An oily patch ringed by charges is an awkward thing to bind. A partner has to cover the nonpolar side chains while finding acceptable company for the acids and bases beside them. That is the problem posed by this OB domain-containing protein from Archaea, where the site runs along a helix and onto nearby loops and strands. All structures and outcomes here are computational predictions, untested by experiment.

The target sequence: MNSYSPQYRPSAKPRRISEIKTADEQIQVVGLIVDKRESSIVLDDGSGRINVLFEDPGLVKDVDVGSKVRVFGTPLNIEDTHEIHAEIIQKLDKLDLDLYKKVIHEVRKFEKELQQ

The starting design, a 94-residue minibinder: MSINEMLRLMLKILRKMKKKYRKFRKKYKEPQEEPEEEGDSSSSEEKEEEEEEVEEALRKIRRIIRMYLQVFKYLWQQLLRLEIIVLIKKKKNQ

The two are predicted to dock like this:
């Protein structure tokens, strides 16, 4: 039993960039990186463009201009424009269902083998 | 690392663990190719004790591998949910 249930915090609300509101606490935005700088990226989701700020450069080590990403973070009000302070930047690729099924199948097979 | 890359890594690790486990298991369960006329009676009593120790070792190895498989399945299910965030955010809780 865990000391706490970790699922009580509200999930990040999915938003298009044009829908982001100052009152939002945690949001997730999906878009393409159209510019990459040392401490920020610019994300474009077709509804708008937004600066995404981060303190940890490791968040973008695996992504470049043209990458599709999901950004989790908090909207900020700076100079009357919305920016996002990112906590997580996740590179998106489509889940390979055949690979996923293969992994699950092999795990289940091995579990049965271990019981014998 | 993307989810597909992680799946490929998990598959590689799983295959290596299976290979090692099967080699180890085969070494103990498959009788040696015996010359037919060399029934070896000198190992019968020590053989029983060694087989028990081997079986205990196999049970420990199975338990360890099962624990790794449980961790893999848990991490994988978290990756599929929006909790991929948690794994990428390795140190943000500090």
């Amino acid at each position: 039993m865990n000391s706490y249930s970790p699922q009580y915090r509200p999930s990040a609300k999915p938003r298009r960039i044009s829908e982001i509101k100052t009152a939002d606490e945690q949001i997730q935005v999906v878009g393409l990186i159209v510019d990459k700088r040392e401490s920020s990226i610019v994300l474009d989701d077709g509804s708008g463009r937004i600066n995404v700020l981060f303190e940890d450069p490791g968040l973008v080590k695996d992504v470049d201009v043209g990458s599709k990403v999901r950004v989790f973070g908090t909207p900020l009000n700076i100079e009357d424009t919305h920016e996002i302070h990112a906590e997580i930047i996740q590179k998106l690729d489509k889940l390979d269902l055949d690979l996923y099924k293969k992994v699950i199948h092999e795990v289940r097979k091995f579990e049965k083998e271990l019981q014998q | 690392m993307s989810i597909n890359e992680m799946l490929r890594l998990m598959l590689k690790i799983l295959r290596k663990m299976k290979k090692k486990y099967r080699k180890f298991r085969k070494k103990y369960k498959e009788p040696q190719e015996e010359p037919e006329e060399e029934g070896d009676s000198s190992s019968s009593e020590e053989k029983e004790e060694e087989e028990e120790e081997v079986e205990e070792a196999l049970r420990k190895i199975r338990r360890i591998i099962r624990m790794y498989l449980q961790v893999f399945k848990y991490l994988w299910q978290q990756l599929l949910r929006l909790e991929i965030i948690v794994l990428i955010k390795k140190k943000k809780n500090q």

The binder meets the target mainly through two helices. Each trial applies its substitutions to the running best, initially the starting design, and is compared with it. Substitutions always refer to the binder.

Q: With p.Ile3Met + p.Leu7Val + p.Tyr21Glu, is the binder predicted to become less sticky?

A: Yes, far less sticky. In the binder's first helix, Ile3 touches target Leu95, Leu7 lies against target Leu99, Tyr100 and Val103, and Tyr21 covers target Phe110, Glu113 and Leu114. The variant has no reliable pose. Valine shortens a nonpolar contact and glutamate brings an acid toward another acid, but their effects cannot be separated.

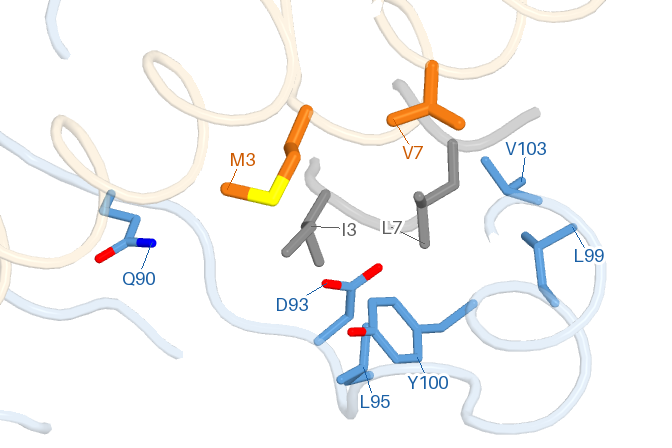
The p.Leu7Val and p.Ile3Met sites near target Leu95, Leu99, Tyr100 and Val103, with old side chains gray, new ones orange and target residues blue. Each close-up shows one of several predicted models, with close polar atoms joined by dashes; the text follows the consensus of the predictions, so the two can differ.

Q: Would p.Ile3Val + p.Tyr21Phe + p.Arg25Met + p.Ile84Ala likely compromise the binder's hold?

A: Yes, the predicted hold loosens, and the pose is uncertain. Methionine cannot reproduce the salt bridge from binder Arg25 to target Glu113, and valine offers target Leu95 less surface. Phenylalanine preserves the ring at binder position 21, while Ile84 has no steady contact to lose. No single culprit emerges.

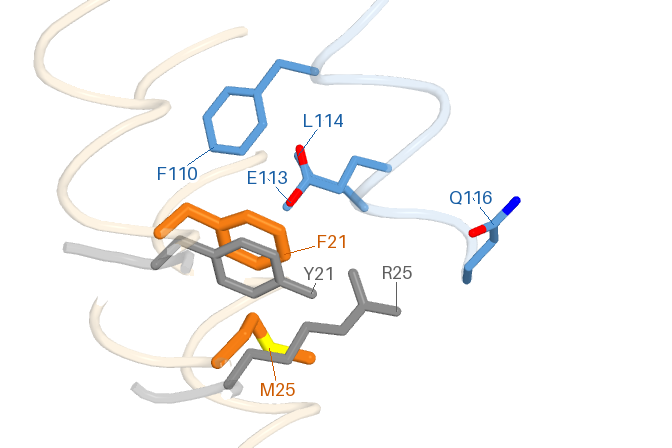
The p.Tyr21Phe and p.Arg25Met sites beside target Phe110, Glu113, Leu114 and Gln116.

Q: If we introduce p.Leu11Pro + p.Tyr21Arg + p.Lys89Trp, should we expect improvement?

A: No, expect a steep decline, with no dependable pose. Binder Leu11 rests against target Lys102, Val103 and Glu106, and proline there may disrupt the first helix. Arginine also removes the ring facing target Phe110. Binder Lys89 has no lasting contact, making it a less obvious suspect.

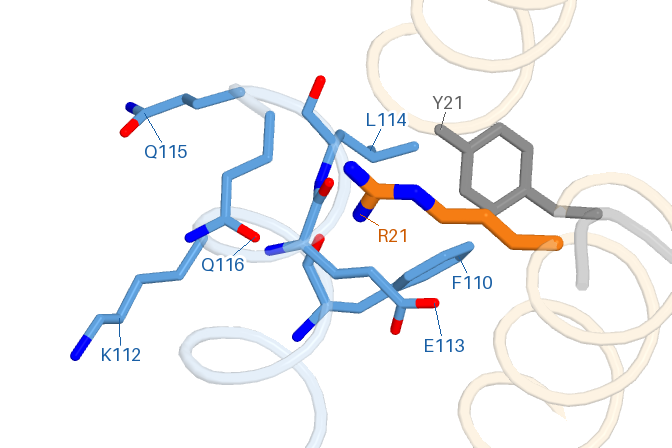
The p.Tyr21Arg site with target Phe110, Glu113 and Leu114.

Q: What is the predicted impact of p.Met1Lys + p.Arg15Glu + p.Arg62Asn on binding strength?

A: Predicted strength decreases. Binder position 1 stays out of contact, and Glu15 removes a like-charge pairing with target Lys102 without finding a partner. In the second helix, Asn62 still touches target Leu114 and hydrogen-bonds to its backbone, but binder Arg66 loses its own bond to that backbone. That loss may contribute.

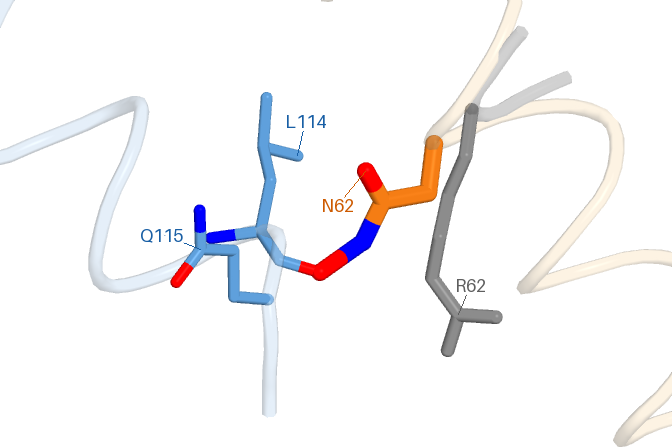
The p.Arg62Asn site beside target Leu114 and Gln115.

Q: True or false: p.Arg25Ile + p.Ile84Arg weakens predicted binding.

A: True, it is predicted to weaken. Binder Ile25 gives up the salt bridge to target Glu113, and position 84 remains without a steady partner. The pose shifts, and binder Arg22, Arg62 and Lys73 lose their close fit against target Glu113, Leu114 and Val107, respectively. The missing bridge may have helped position the helices.

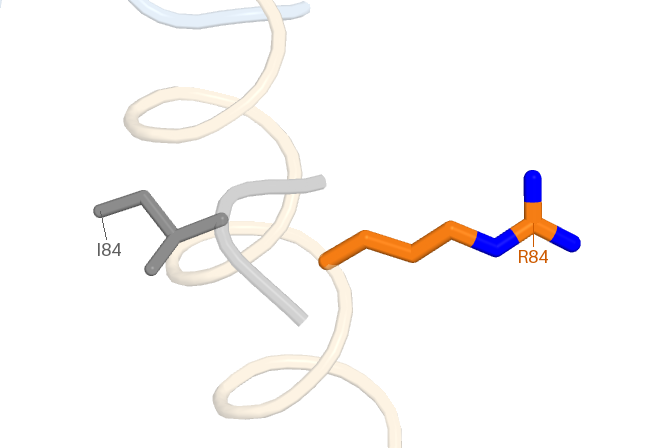
The p.Ile84Arg site, with no target residue close enough to draw.

Q: How does p.Leu14Ile + p.Tyr21Phe rate in the prediction: helps, hurts or neutral?

A: Neutral, so it is not kept. As the pose shifts, binder Ile14 retains target Glu106 and Val107 but loses Phe110. Binder Phe21 retains target Phe110 and Leu114 but loses Glu113. Both positions stay nonpolar, and the tyrosine hydroxyl seems dispensable here.

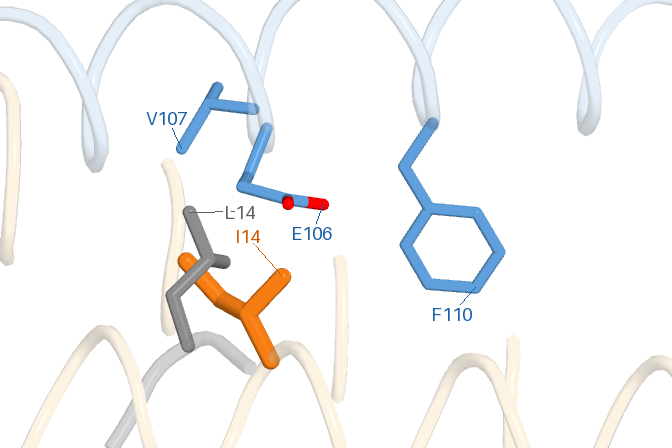
The p.Leu14Ile site facing target Glu106, Val107 and Phe110.

Q: With p.Asn4Asp + p.Arg22Ile + p.Leu69Glu, does the modelled binder become less sticky?

A: Yes, much less sticky in the model, which cannot place it with confidence. Binder Asn4 hydrogen-bonds to the backbone of target Lys94 and Asp96, and aspartate lacks its donor group. Binder Arg22 forms a salt bridge with target Glu113, which isoleucine cannot do. Glutamate at binder position 69 puts a charge where leucine meets target Phe110 and Glu111. Any of these could be costly.

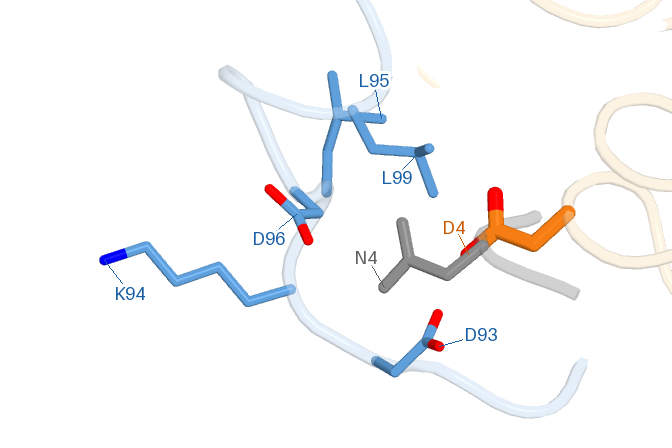
The p.Asn4Asp site near target Asp93, Lys94, Leu95 and Asp96.

Q: Would p.Leu14Met likely compromise the hold on the target?

A: Unlikely; the predicted hold stays about the same, as does the running best. Methionine reaches the same target residues as leucine: Glu106, Val107 and Phe110. Binder Leu80 and Ile84 gain contacts while Arg22 and Arg62 lose some. Position 14 appears to accept varied nonpolar shapes.

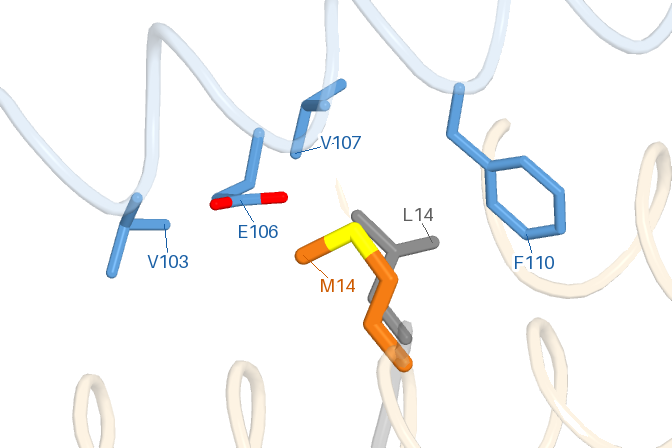
The p.Leu14Met site among target Val103, Glu106, Val107 and Phe110.

Q: Should we expect p.Met17Arg + p.Trp76Val + p.Leu87Glu to improve the binder?

A: Yes, improvement is expected, and this becomes the running best. Binder Arg17 only grazes target Phe110, which methionine lay against. Val76 keeps tryptophan's contact with target Tyr100, and Glu87 brushes target Lys94, where leucine had no steady partner.

Elsewhere, binder Arg15 trades its proximity to target Lys102 for a salt bridge with Glu106, and binder Leu80 reaches target Arg70, though binder Lys18 nears the like-charged target Lys109. The smaller residue at 76 may let the helices settle differently, but the credit belongs to the set.

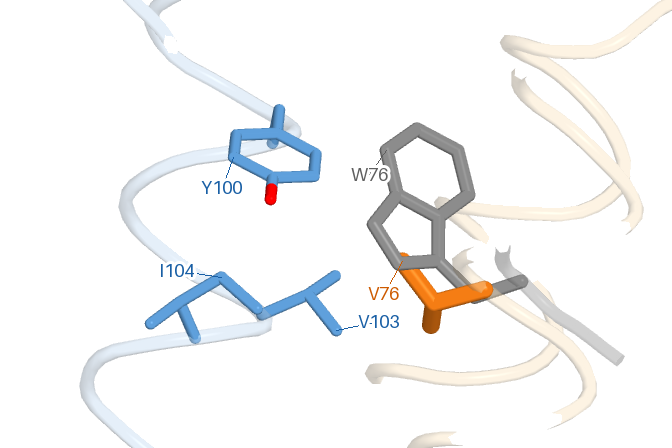
The p.Trp76Val site beside target Tyr100, Val103 and Ile104.

Q: What impact does p.Leu80Phe have on computed binding strength?

A: Computed strength decreases. Binder Leu80 fits among target Arg70, Leu95 and Tyr100, whereas phenylalanine loses Arg70. Binder Val76 gains target Ile104, but the Arg15 salt bridge, the Arg66 hydrogen bond and the contact of binder Ile84 with target Gln90 all disappear. The rigid ring probably suits this space less well.

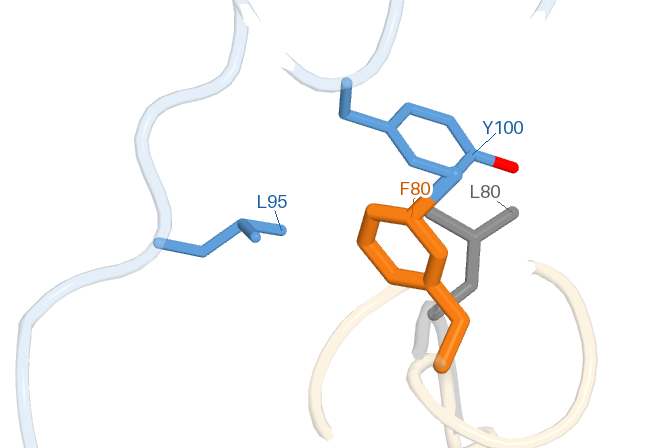
The p.Leu80Phe site against target Leu95 and Tyr100.

Q: True or false: p.Ile85Glu makes for a weaker binder in the prediction.

A: False, it is predicted to be stronger and is carried forward. Neither side chain at this second-helix position steadily touches the target. The only new feature is binder Lys73 approaching the like-charged target Arg108, so the contacts do not explain the gain.

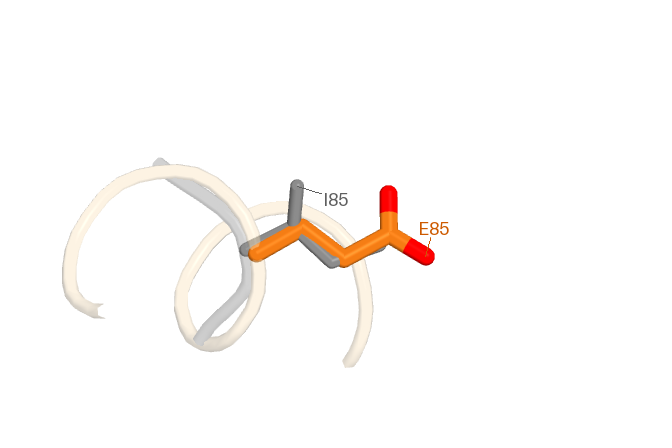
The p.Ile85Glu site, with no target residue within drawing range.

Q: Is p.Arg22Glu + p.Leu80Phe predicted to help, hurt or be neutral?

A: It hurts badly, and no trustworthy pose is predicted. Binder Arg22 pairs with target Glu113, so glutamate would turn attraction into repulsion. That plausibly compounds the cost of Phe80, which replaces the leucine touching target Arg70 and Tyr100 and was already unfavorable alone.

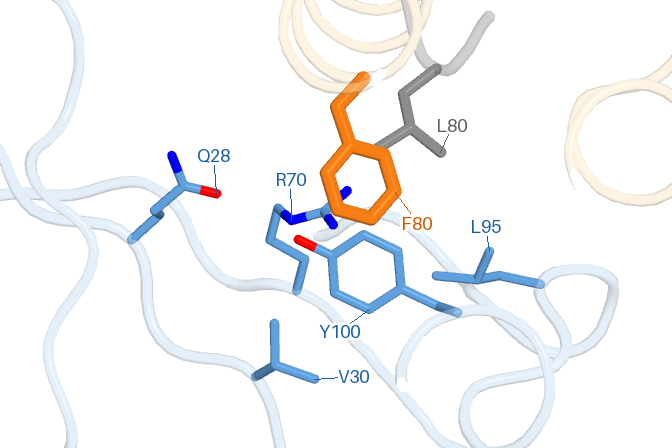
The p.Leu80Phe site with target Gln28, Val30, Arg70, Leu95 and Tyr100.

Q: With p.Leu11Arg, should the binder become less sticky toward the target?

A: Yes, far less sticky by prediction, with no settled pose. Binder Leu11 covers target Val103 between Lys102 and Glu106. Although that glutamate might look inviting, arginine would bring a long, charged side chain against the valine and near the lysine. This lone substitution suggests that the position needs a compact, nonpolar residue.

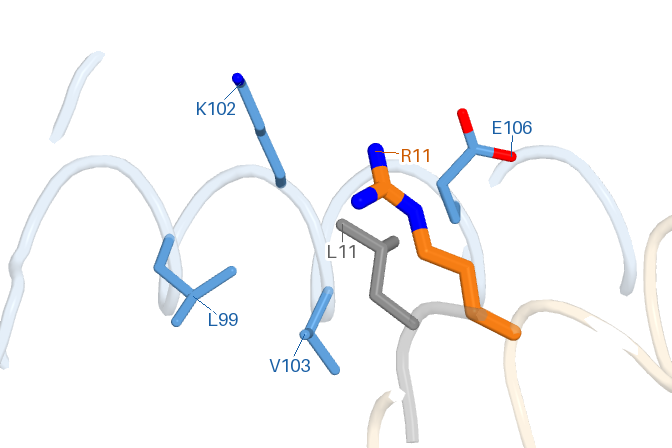
The p.Leu11Arg site facing target Leu99, Lys102, Val103 and Glu106.

Q: Would p.Leu7Trp + p.Arg17Asn + p.Arg62Tyr + p.Leu80Ile likely compromise the hold?

A: Yes, severely, in a prediction that leaves the pose unresolved. Tryptophan may crowd target Leu99, Tyr100 and Val103. The other substitutions alter binder contacts with target Phe110 (already faint at position 17), Leu114 (position 62), and Arg70 and Tyr100 (position 80), so the blame cannot be assigned.

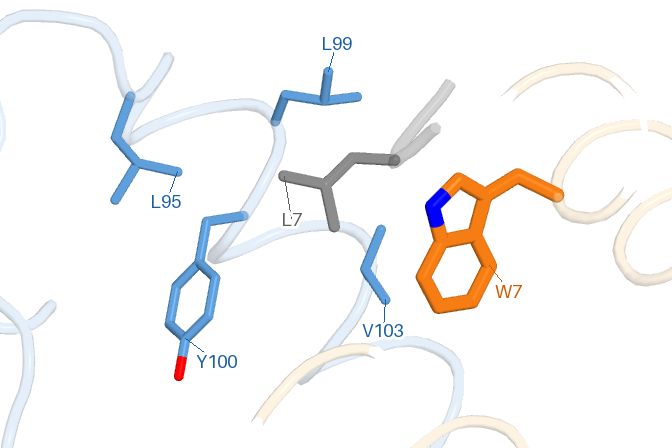
The p.Leu7Trp site near target Leu95, Leu99, Tyr100 and Val103.

Q: If we introduce p.Asn4Asp + p.Leu7Phe, should we expect a better binder?

A: No, expect a sharp decline and no credible pose. Aspartate again threatens the hydrogen bonds to the backbone of target Lys94 and Asp96, while phenylalanine adds bulk against target Leu99, Tyr100 and Val103. Smaller and larger replacements for binder Leu7 have both fared poorly, though always alongside other substitutions.

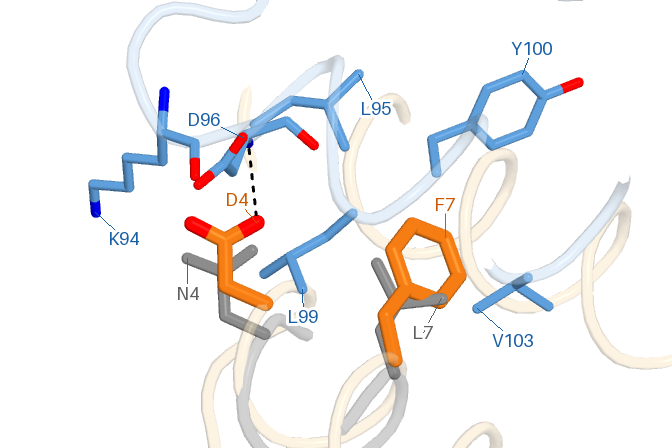
The p.Asn4Asp and p.Leu7Phe sites along target Lys94, Asp96, Leu99, Tyr100 and Val103.

Q: How does p.Lys18His + p.Ile84Ala affect modelled binding strength?

A: Modelled strength increases, giving a new running best. Binder Lys18 touches target Phe110 and forms a salt bridge with Glu106, but sits near the positive Lys109. Histidine hydrogen-bonds to both target Glu106 and Glu113 and nestles against Lys109 and Phe110. A largely uncharged polar ring plausibly suits this mixed neighborhood, though it is not tested alone. Binder Ala84 keeps the contact with target Gln90, Glu83 gains target Leu92, and Leu7 loses target Tyr100.

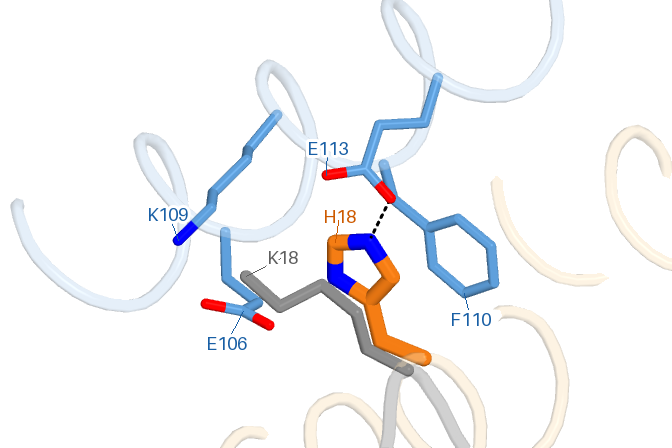
The p.Lys18His site among target Glu106, Lys109, Phe110 and Glu113.

Q: True or false: p.Arg22Gln + p.Tyr68Phe + p.Arg81Thr + p.Lys90Asp weakens computed binding.

A: False, computed binding strengthens, and the set is kept. Binder Gln22 exchanges the salt bridge to target Glu113 for a hydrogen bond and removes a positive charge near target Lys109. Binder Thr81 hydrogen-bonds to target Arg70, where arginine touched target Tyr8. Binder Asp90 turns a like-charge pairing with target Lys94 into a salt bridge, and position 68 stays out of contact.

Binder Glu87 also engages target Leu92 and Asp93, while binder Leu69 and Ile88 lose contacts. Better charge matching is a reasonable explanation, although no substitution is isolated.

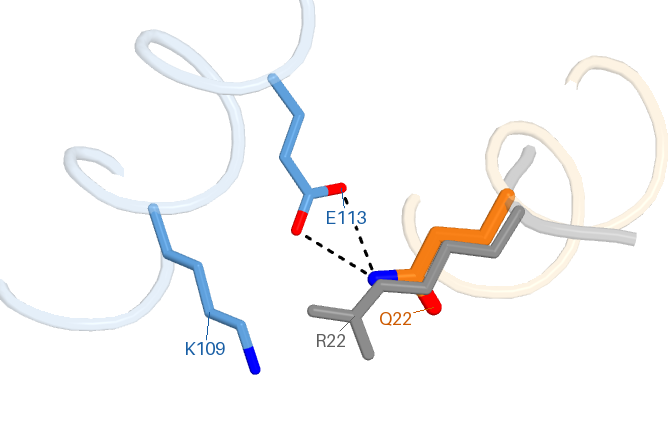
The p.Arg22Gln site beside target Lys109 and Glu113.

This last variant is the overall best, predicted to be far better than the start and to have a well-defined interface. It carries p.Met17Arg + p.Lys18His + p.Arg22Gln + p.Tyr68Phe + p.Trp76Val + p.Arg81Thr + p.Ile84Ala + p.Ile85Glu + p.Leu87Glu + p.Lys90Asp.

Its sequence: MSINEMLRLMLKILRKRHKKYQKFRKKYKEPQEEPEEEGDSSSSEEKEEEEEEVEEALRKIRRIIRMFLQVFKYLVQQLLTLEAEVEIKDKKNQ

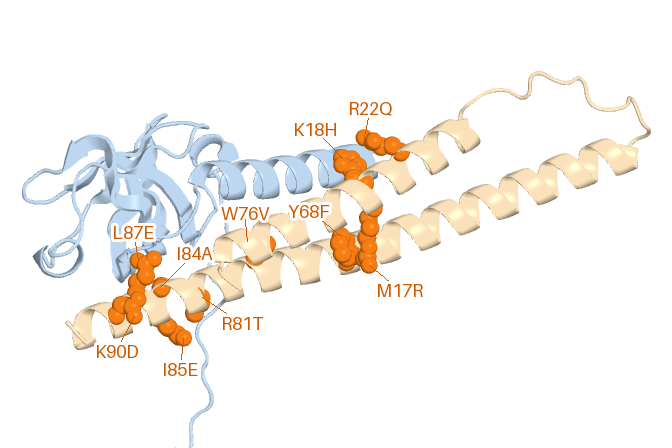
The whole final complex, with the target pale blue, the binder pale orange and side chains that differ from the start as orange spheres.

The predictions favor nonpolar cover along the target helix, from Leu99 and Tyr100 through Val103 and Val107 to Phe110 and Leu114. Binder Leu7, Leu11, Leu14, Tyr21, Ile65, Leu69, Phe72, Val76 and Leu80 supply it. Leucine is preferred at 11 and 80, whereas 14 tolerates other aliphatic shapes and 21 can be phenylalanine.

Around that core, they favor polar groups matched to their neighbors. Binder Asn4 and Arg66 bond to the target backbone, and Arg15 pairs with target Glu106. Binder His18, Gln22 and Arg25 reach target Glu113, with the uncharged pair sparing the nearby Lys109. Binder Thr81 meets target Arg70, and an acid at binder position 90 complements target Lys94.

The clearest things to avoid are arginine at binder position 11 and phenylalanine at 80. Evidence from combined substitutions also argues against proline in the first helix, resizing Leu7, stripping the polar group from position 25, and placing acids at 4, 21, 22 or 69.